# Antibody design against the Brettanomyces molybdopterin synthase sulfur carrier subunit

Target sequence: MIIISIEYFGPAKRFTNGRSNDDLKFVTSSQIISLQQVLCKLGELYGDAFFQFIIETCGIALNEEYLNVNREIELCDVGKDIPLHNNDGIVIVPPVSSG

Starting antibody Fv, numbered sequentially along each chain: VH: QVQLQQSGPELVRPGASVKISCKASGYYFLLRDMNWVKQRPGQGLEWIGWILPYSGKTKYNEKFKGKATLTVDKSSSTAFMQLSSLTSEDSAVYFCATTEDGALAYWGQGTTVTVSS VL: DIVMTQAAFSNPVTLGTSASISCRSSKSLKNKYGLIQLYWYLQRPGQSPQLLIYRASNRASGVPDRFSGSGSGTDFALRISRVEAEDVGVYYCGQGLDDSETFGTGTKLELK

Predicted starting complex, target first:
């Protein structure tokens, strides 16, 4: 079993019914899962609009380091090659509005 | 429960075109590549290409460029493959298959295309 | 162009014994993240292919533990302990490096 923690900040919480975090559980014989599996799960939980919001406007941090998700999605087919291990942390970081 | 339901068998004439479908359910259609695979009678598997439903981006095996065209309809979660300028070499079973972690994890039941003179 | 090489037939096996199926790639299947993009599929007579093993050694969901995968670099093997009648079919290795898919030519497993 792999558990991935997810944190949502700012406008992202509008899509998650106000939730600021989730622990996602994946039943697998592998020691890894992909970022794609996490993104698929988020789309299932919170809908296509949330998935599009993440992909088009948000930054994603893995264990407190930002990923270049848009480039990785284009090159790695929506994160299928980005490995995640048990207890990895994902943070969904929308852009700050500075007006 | 992931399901890939393909359209029924096709009997077509040489030189014609055919379009076969693959309706997906039970997973997040937009995010997973939809692959197409050819298998002639008594022969092995041959990858044709994939399409990513989110963007419409495709990649083809060079052998099938100009032969196969992959499209999707996002609203119906359905992928399509059109085969053009059919010859007897195109008579085969065609599978759709979707990826999980790079593997072709879920397969349709196959669509038999028969090109008869 | 990555070439995946398999023998066309395994030696016929007796039920309850083990079998091994080999696959060789023309180049390393490790991607830039260190993941081995080697997969095993079984196609039973009259059926669609079924994923057995992903990333060289991980069993897909629902696959019995008598199936195991091994290997790295360019040489890979699928091992079947305690072969059962339902294991008869054609075994394909496949690779997914560089956003492409290539299959081996398949190895037919037969019972004595």
């Amino acid at each position: 079993m792999i558990i991935i923690s997810i944190e949502y900040f700012g406008p992202a919480k509008r899509f998650t019914n106000g939730r600021s975090n989730d622990d996602l559980k994946f039943v697998t014989s592998s020691q890894i899962i992909s970022l794609q599996q996490v993104l698929c799960k988020l789309g299932e939980l919170y809908g296509d609009a949330f998935f599009q919001f993440i992909i088009e406007t948000c930054g994603i941090a893995l264990n407190e380091e930002y990923l270049n998700v848009n480039r990785e999605i284009e090159l790695c087919d929506v994160g299928k090659d980005i490995p995640l291990h048990n207890n990895d942390g994902i943070v969904i970081v929308p852009p700050v509005s500075s007006g | 429960q992931v399901q890939l339901q393909q359209s029924g068998p096709e009997l077509v004439r040489p030189g014609a075109s055919v379009k076969i479908s693959c309706k997906a359910s039970g997973y997040y259609f937009l995010l997973r590549d939809m692959n197409w695979v050819k298998q002639r009678p008594g022969q092995g598997l041959e990858w044709i290409g994939w399409i990513l439903p989110y963007s419409g981006k495709t990649k083809y095996n060079e052998k099938f460029k100009g032969k196969a065209t992959l499209t999707v309809d996002k609203s119906s979660s359905t992928a399509f493959m059109q085969l053009s300028s059919l010859t007897s070499e195109d008579s085969a079973v065609y599978f759709c298959a979707t990826t999980e972690d790079g593997a072709l994890a879920y397969w349709g039941q196959g669509t038999t295309v028969t090109v008869s003179s | 162009d990555i070439v995946m090489t398999q023998a066309a037939f395994s030696n016929p096996v007796t039920l309850g014994t083990s079998a091994s199926i080999s696959c060789r790639s023309s180049k390393s299947l490790k991607n830039k993240y260190g993941l081995i993009q080697l997969y095993w599929y079984l196609q039973r007579p009259g059926q669609s292919p079924q994923l057995l093993i992903y990333r060289a050694s991980n069993r897909a969901s629902g696959v019995p533990d008598r199936f195991s995968g091994s290997g790295s670099g360019t040489d890979f093997a699928l091992r079947i302990s305690r072969v059962e009648a339902e294991d008869v079919g054609v075994y394909y290795c496949g690779q997914g490096l560089d956003d492409s898919e290539t299959f081996g030519t398949g190895t037919k497993l037969e019972l004595k």

All structures here are computed, and the effects on binding are estimates that no experiment has tested.

## Design 1

Does the variant with VL Y33R, Y54V and D99E outperform the starting design in binding the target?

Prediction: No, it underperforms, and the starting design remains the incumbent.

In the incumbent, VL Y33 in CDR-L1 rests against target D81, I82 and P83, framework VL Y54 hydrogen-bonds to target T28, and VL D99 in CDR-L3 forms a salt bridge with target K80. The variant cannot be placed reliably on the target. Removing two aromatic rings may cost contact surface, but the three effects cannot be separated.

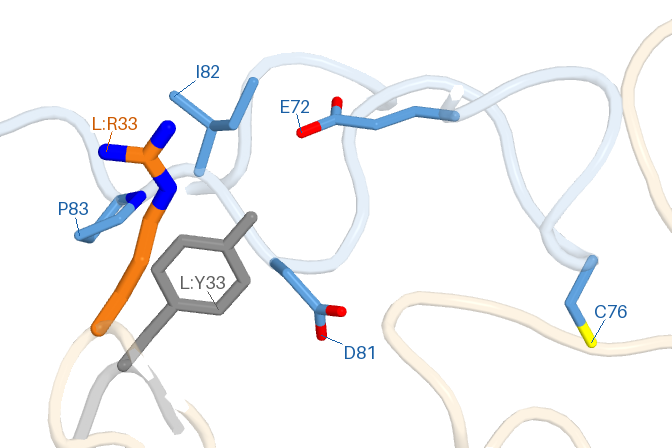
VL Y33R near target D81, I82 and P83, with the old side chain gray, the new one orange and target residues blue. In every panel, a dashed line is a polar contact in that particular model; the text goes by what most predictions agree on, which may be fewer bonds.

## Design 2

How does VH Y28F change binding to the target?

Prediction: It boosts binding, and this design becomes the incumbent.

VH Y28 in CDR-H1 lies against target C40, G43, D48 and F51 and hydrogen-bonds to D48. Phenylalanine gives up that bond but keeps the packing, adding contact and a backbone hydrogen bond with target E44. Elsewhere, VL N31 gains a hydrogen bond to target D81. This helical patch seems to value the ring more than its hydroxyl.

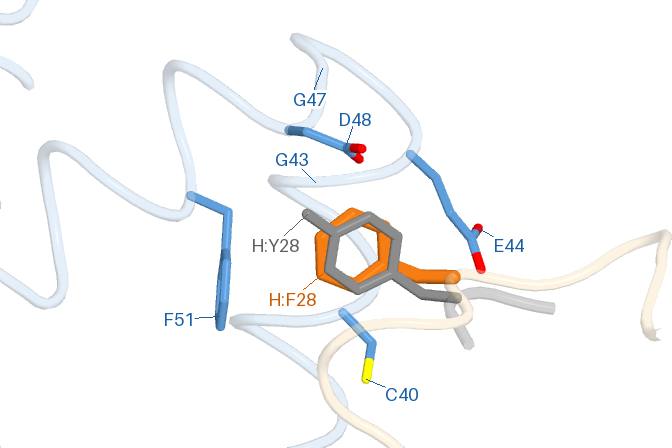
VH Y28F with target C40, G43, E44, D48 and F51.

## Design 3

What do VH L30K, VH K57I and VL R55Y do to the interaction with the target?

Prediction: They loosen it greatly, so the incumbent stays.

Beforehand, VH L30 in CDR-H1 touches target D48, and VH K57 in CDR-H2 grazes target E74. VL R55 in CDR-L2 hydrogen-bonds to target S30 and leans on I32. The variant yields no dependable model of the complex, so we cannot tell which contact suffers.

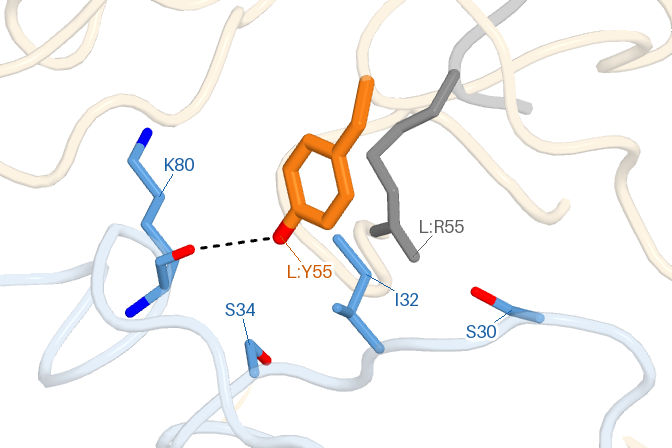
VL R55Y with target S30, I32, S34 and K80.

## Design 4

Does the variant with VH L31G, D33Y and E100Q weaken or strengthen association with the target?

Prediction: It strengthens it, and all three edits are carried forward.

In CDR-H1, VH G31 gives up leucine's packing against target Q36, L39, C40 and F51, and holds Q36 through a backbone hydrogen bond. Where VH D33 only brushed target K80, tyrosine packs against K80 and D77 and hydrogen-bonds to D77. In CDR-H3, VH Q100 settles against target Q37, which glutamate hardly reached.

VH Y54 also gains contact with target C76, and an unfavorable pairing of VL D99 with target D77 disappears. Shedding two negative charges plausibly suits this acidic surface, though no single edit can claim the gain.

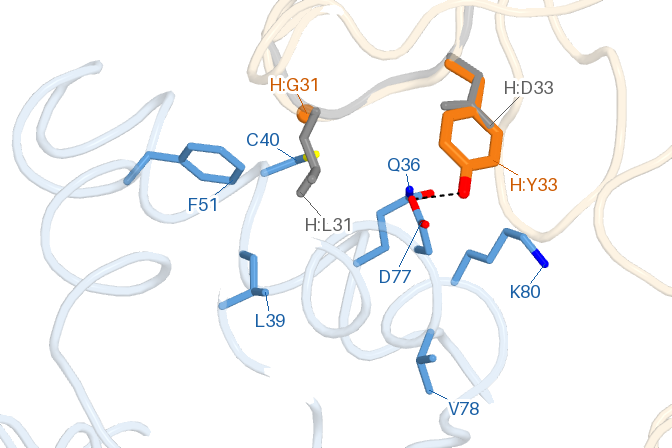
VH L31G and D33Y with target Q36, L39, C40, F51, D77 and K80.

## Design 5

Does the variant with VH G31L, S55N and D101N outperform the incumbent?

Prediction: No, it underperforms by a wide margin and is set aside.

In the incumbent, VH G31 bonds to target Q36, VH S55 in CDR-H2 has no lasting target contact, and VH D101 in CDR-H3 hydrogen-bonds to target S34 while touching Q37. The variant finds no convincing placement. Leucine was accommodated at VH 31 earlier, so either the loop's surroundings have changed or the other edits account for the loss.

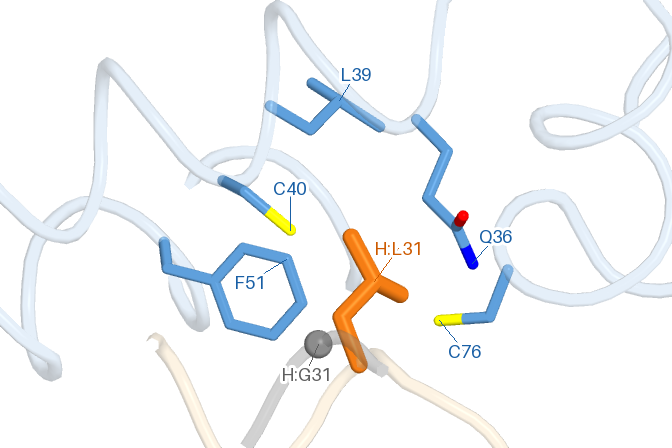
VH G31L with target Q36, L39, C40 and F51.

## Design 6

How does VH G56D change binding?

Prediction: It leaves binding about as it is, and the incumbent stays.

Neither glycine nor aspartate makes a steady target contact from this CDR-H2 position. The added charge presumably sits too far from the target to matter.

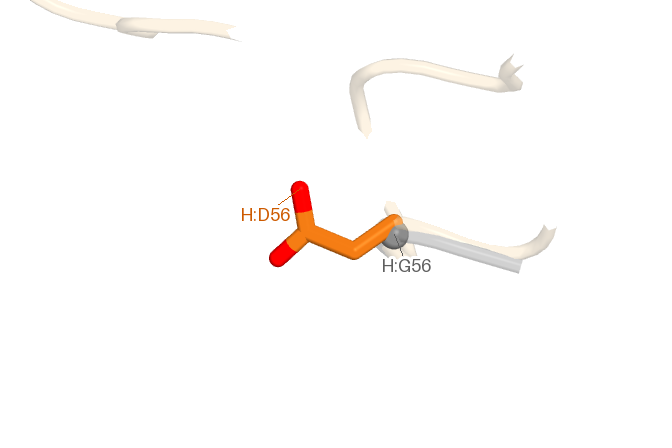
VH G56D, with no target residue close enough to be drawn.

## Design 7

What does VH L30K alone do to the interaction?

Prediction: It loosens the interaction, so leucine is kept.

VH L30 packs against target D48. Lysine preserves that contact and adds a salt bridge, so the contacts do not explain the loss. One possibility is that the bridge fails to repay the cost of stripping water from two charges and restraining a flexible side chain.

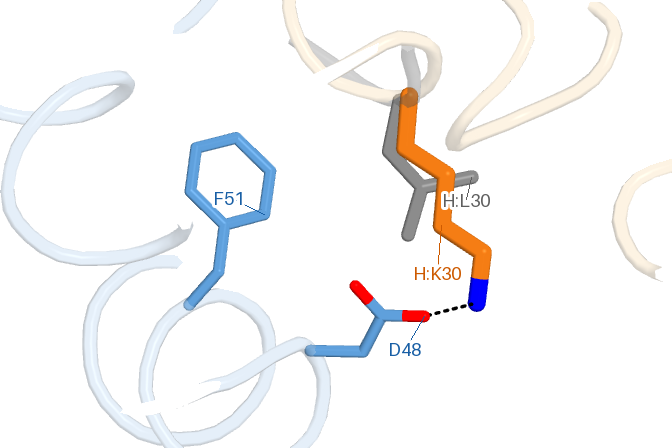
VH L30K with target D48 and F51.

## Design 8

Does the variant with VH F28W, VH D101G and VL Y54L weaken or strengthen association?

Prediction: It weakens it severely, and the incumbent stays.

The edits disturb three separate contacts: VH F28 on the patch around target C40 and F51, VH D101 bonded to target S34, and VL Y54 bonded to target T28. No trustworthy complex emerges. Tryptophan may be too bulky, but glycine and leucine also remove hydrogen-bonding groups, so the cause remains open.

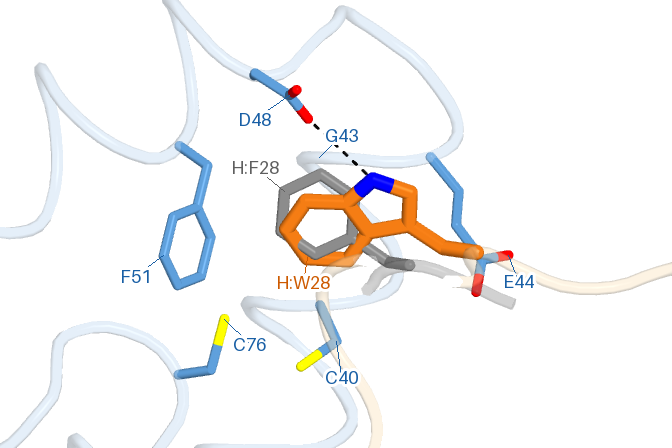
VH F28W with target C40, G43, E44, D48 and F51.

## Design 9

Does the VH G31H variant outperform the incumbent?

Prediction: No, it falls far behind, and glycine is kept.

VH G31 lies close enough to target Q36 for a backbone hydrogen bond. Histidine alone is enough to leave the complex without a reliable structure. Perhaps the loop, now carrying VH Y33, needs glycine's small size or backbone freedom. That would fit design 5 while allowing for leucine in the original loop.

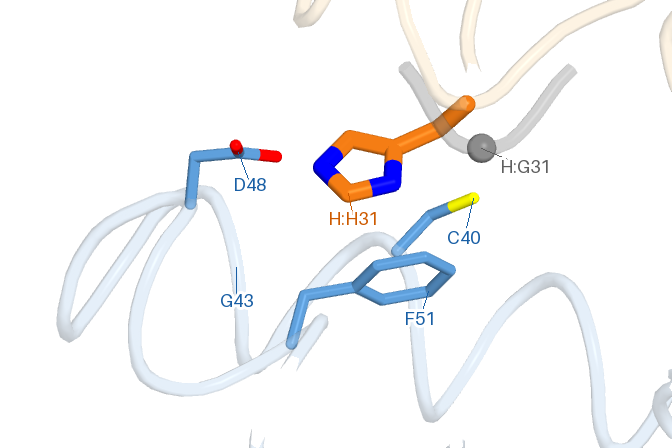
VH G31H with target C40, G43, D48 and F51.

## Design 10

How does VL R59S change binding?

Prediction: Binding is essentially unchanged, and the edit is not adopted.

Arginine and serine make the same backbone hydrogen bond from CDR-L2 to target S29. A main-chain contact can survive a change of side chain, which probably explains the tolerance.

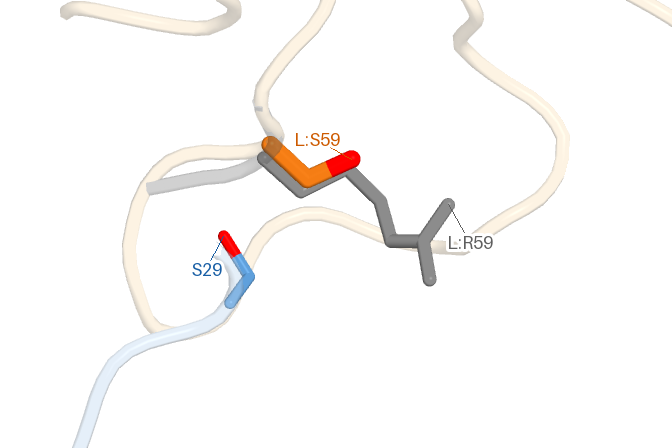
VL R59S with target S29.

## Design 11

What do VH L30I, VH D101T and VL R55T do to the interaction?

Prediction: Nothing notable; the interaction holds, and the incumbent stays.

VH I30 keeps leucine's contact with target D48 and also reaches F51. VH T101 retains aspartate's hydrogen bond to target S34 and adds one to Q37. VL T55 touches target I32, as arginine did.

Elsewhere, VL N31 and VL Q37 gain hydrogen bonds to target D81, and VL Y54 gains one to target S30. Against that, VH G31 loses target Q36, VH Y54 loses target C76, and VL L35 loses target I32. Gains and losses appear to cancel.

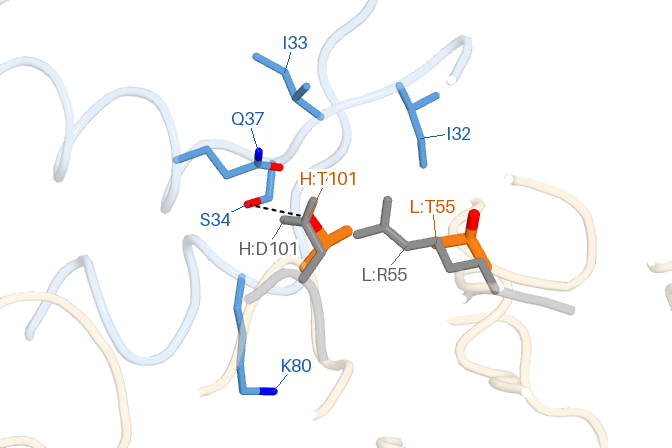
VH D101T and VL R55T with target I32, S34, Q37 and K80.

## Design 12

Does the VH R32N variant weaken or strengthen association?

Prediction: It does neither, so arginine remains.

VH R32 in CDR-H1 only skims target C40, and asparagine skims C40 and Q36. VH Y33, Y54 and Q100 each lose some packing, apparently at little cost. This side chain seems to contribute little directly.

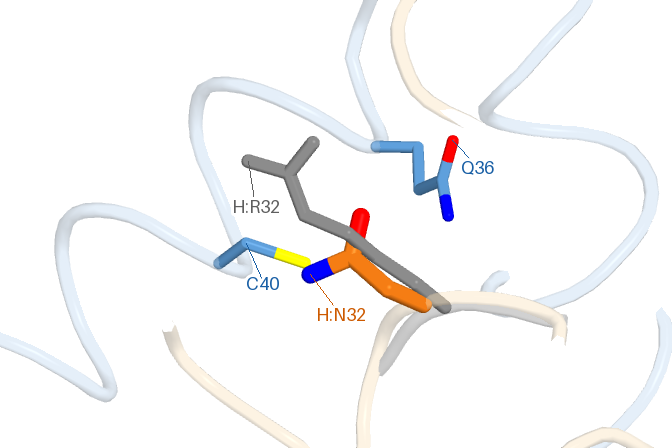
VH R32N with target Q36 and C40.

## Design 13

Does the variant with VH Y54G, VH D101S and VL L35F outperform the incumbent?

Prediction: No, it does far worse and is dropped.

VH Y54 in CDR-H2 spreads over target F51, Q52, I55, E56 and C76 and hydrogen-bonds to E56. VH D101 bonds to target S34, and VL L35 in CDR-L1 touches target I32. The variant's position on the target is too uncertain to read. Deleting such a broadly engaged ring is a plausible cause, but it is not tested alone.

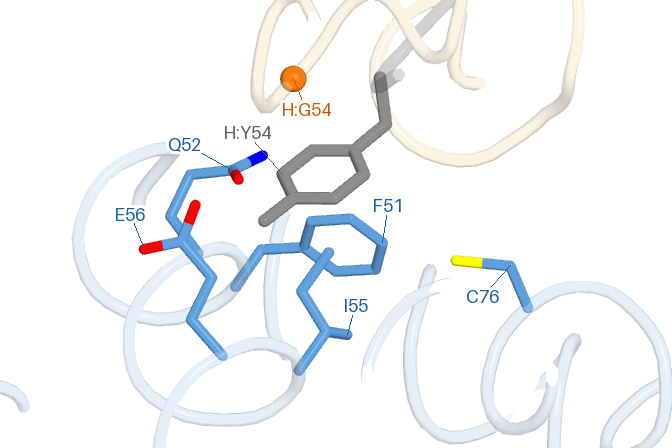
VH Y54G with target F51, Q52, I55, E56 and C76.

## Design 14

How does VH F28V change binding?

Prediction: It erodes binding sharply, so phenylalanine stays.

Valine still touches target C40, G43, E44 and F51, but misses D48. VH L30 also loses target D48, VH Y54 loses target F51 and C76, and VL D99 comes near the like charge of target D77. Being nonpolar is apparently not enough at VH 28: the broad ring may also help seat the neighboring loops.

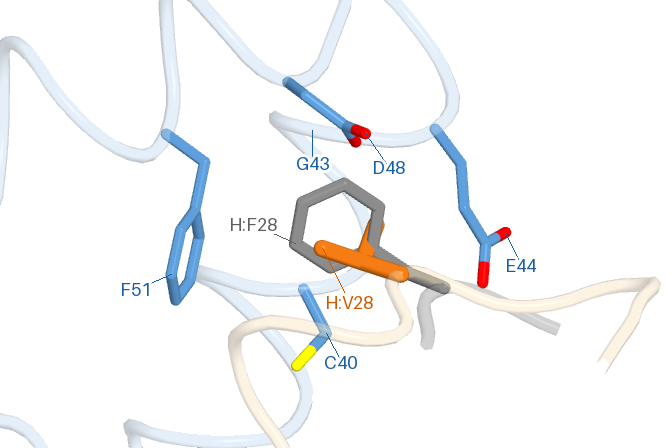
VH F28V with target C40, G43, E44, D48 and F51.

## Design 15

What does VH D101N alone do to the interaction?

Prediction: It loosens the interaction, and aspartate is kept.

The hydrogen bond to target S34 disappears, and asparagine makes only glancing contact with S34 and Q37. VH Q100 also slips off target Q37, and VL R55 off target I32. Since neutral threonine keeps the S34 bond in design 11, hydrogen-bond geometry may matter more here than charge.

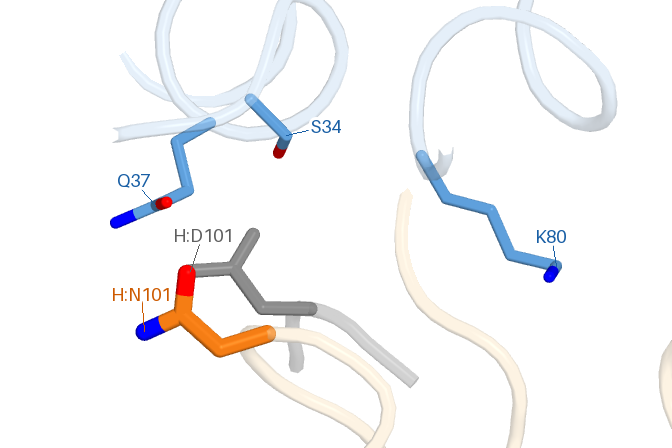
VH D101N with target S34, Q37 and K80.

## Design 16

Does the variant with VH Y33N, Y54K and Q100H weaken or strengthen association?

Prediction: It weakens it, and the incumbent stays.

VH N33 still bonds to target D77 but lacks tyrosine's contact with K80. VH K54 keeps target F51, Q52 and I55 while losing E56 and C76. VH H100 touches target Q37, as glutamine did.

VH R32 and VL L35 gain some packing, but VL Y54, N58 and R59 lose contacts along target T28 to S30. Replacing both tyrosines may shift the whole Fv, although the edits are not separated.

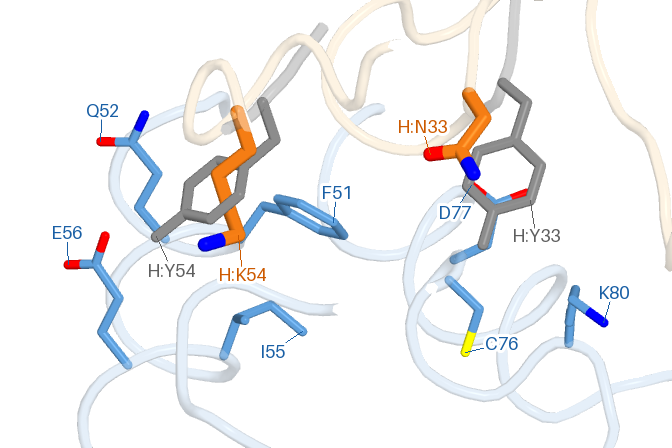
VH Y54K and Y33N with target F51, Q52, I55, E56, D77 and K80.

## Design 17

Does the VH T99D variant outperform the incumbent?

Prediction: Yes, it does, and it becomes the new incumbent.

Threonine at this CDR-H3 position scarcely reaches target Q36, whereas aspartate hydrogen-bonds to it. VH Y33 adds a bond to the backbone of target D77 and VL L35 gains target P83, while VH Y54 loses target C76. A carboxylate is a good acceptor for glutamine's amide, which likely explains the benefit.

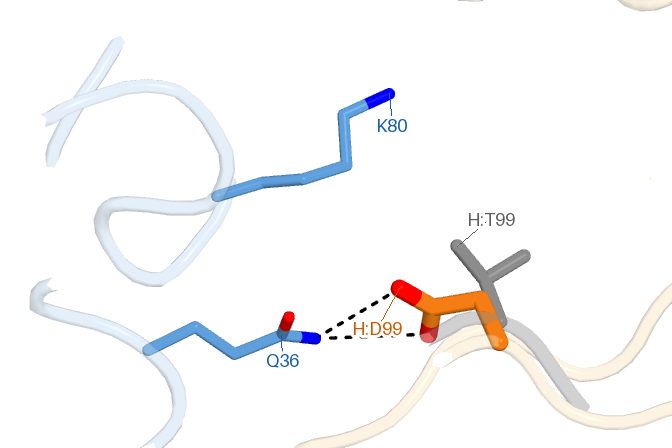
VH T99D with target Q36 and K80.

## What the target wants

The best design overall is design 17, which carries VH Y28F, L31G, D33Y, T99D and E100Q with VL unchanged. Its interface is modeled with confidence, and it is predicted to bind far better than the starting design.

Final sequence: VH: QVQLQQSGPELVRPGASVKISCKASGYFFLGRYMNWVKQRPGQGLEWIGWILPYSGKTKYNEKFKGKATLTVDKSSSTAFMQLSSLTSEDSAVYFCATDQDGALAYWGQGTTVTVSS VL: DIVMTQAAFSNPVTLGTSASISCRSSKSLKNKYGLIQLYWYLQRPGQSPQLLIYRASNRASGVPDRFSGSGSGTDFALRISRVEAEDVGVYYCGQGLDDSETFGTGTKLELK

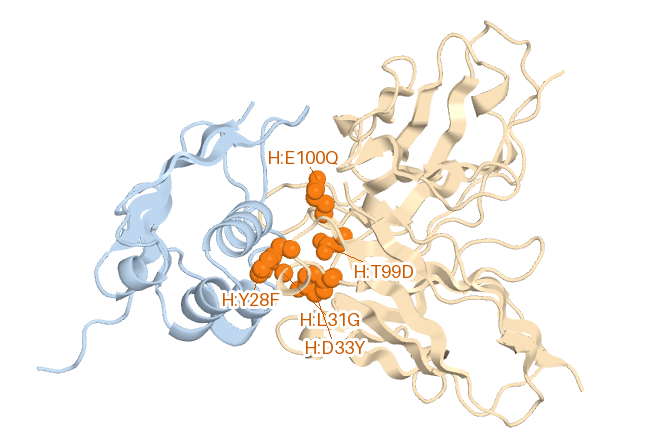
The whole final complex, with the target pale blue, the binder pale orange and side chains that differ from the start as orange spheres.

The predictions favor aromatic rings at three VH positions: phenylalanine at 28 against target C40 and F51, tyrosine at 33 against target D77 and K80, and tyrosine at 54 across target F51 to E56. The evidence is firmest at 28, where single edits isolate the effect. Nearby, they favor a nonpolar side chain at VH 30 and, in this version of the loop, glycine at VH 31.

Target S34, Q36 and Q37 appear to want well-placed polar partners, supplied by VH D99, Q100 and D101. On the other chain, VL Y33 and L35 cover target I32 and D81 to P83, while VL Y54 and R55 bond to target T28 and S30. These seem worth preserving, though they are only edited in combinations. VH 32, VH 56 and VL 59 tolerate the substitutions tried.

The predictions argue against valine at VH 28, lysine at VH 30, histidine at VH 31 and asparagine at VH 101. Charge alone is a poor guide on this target: a new salt bridge can accompany weaker predicted binding, while an added aspartate with a suitable partner can improve it.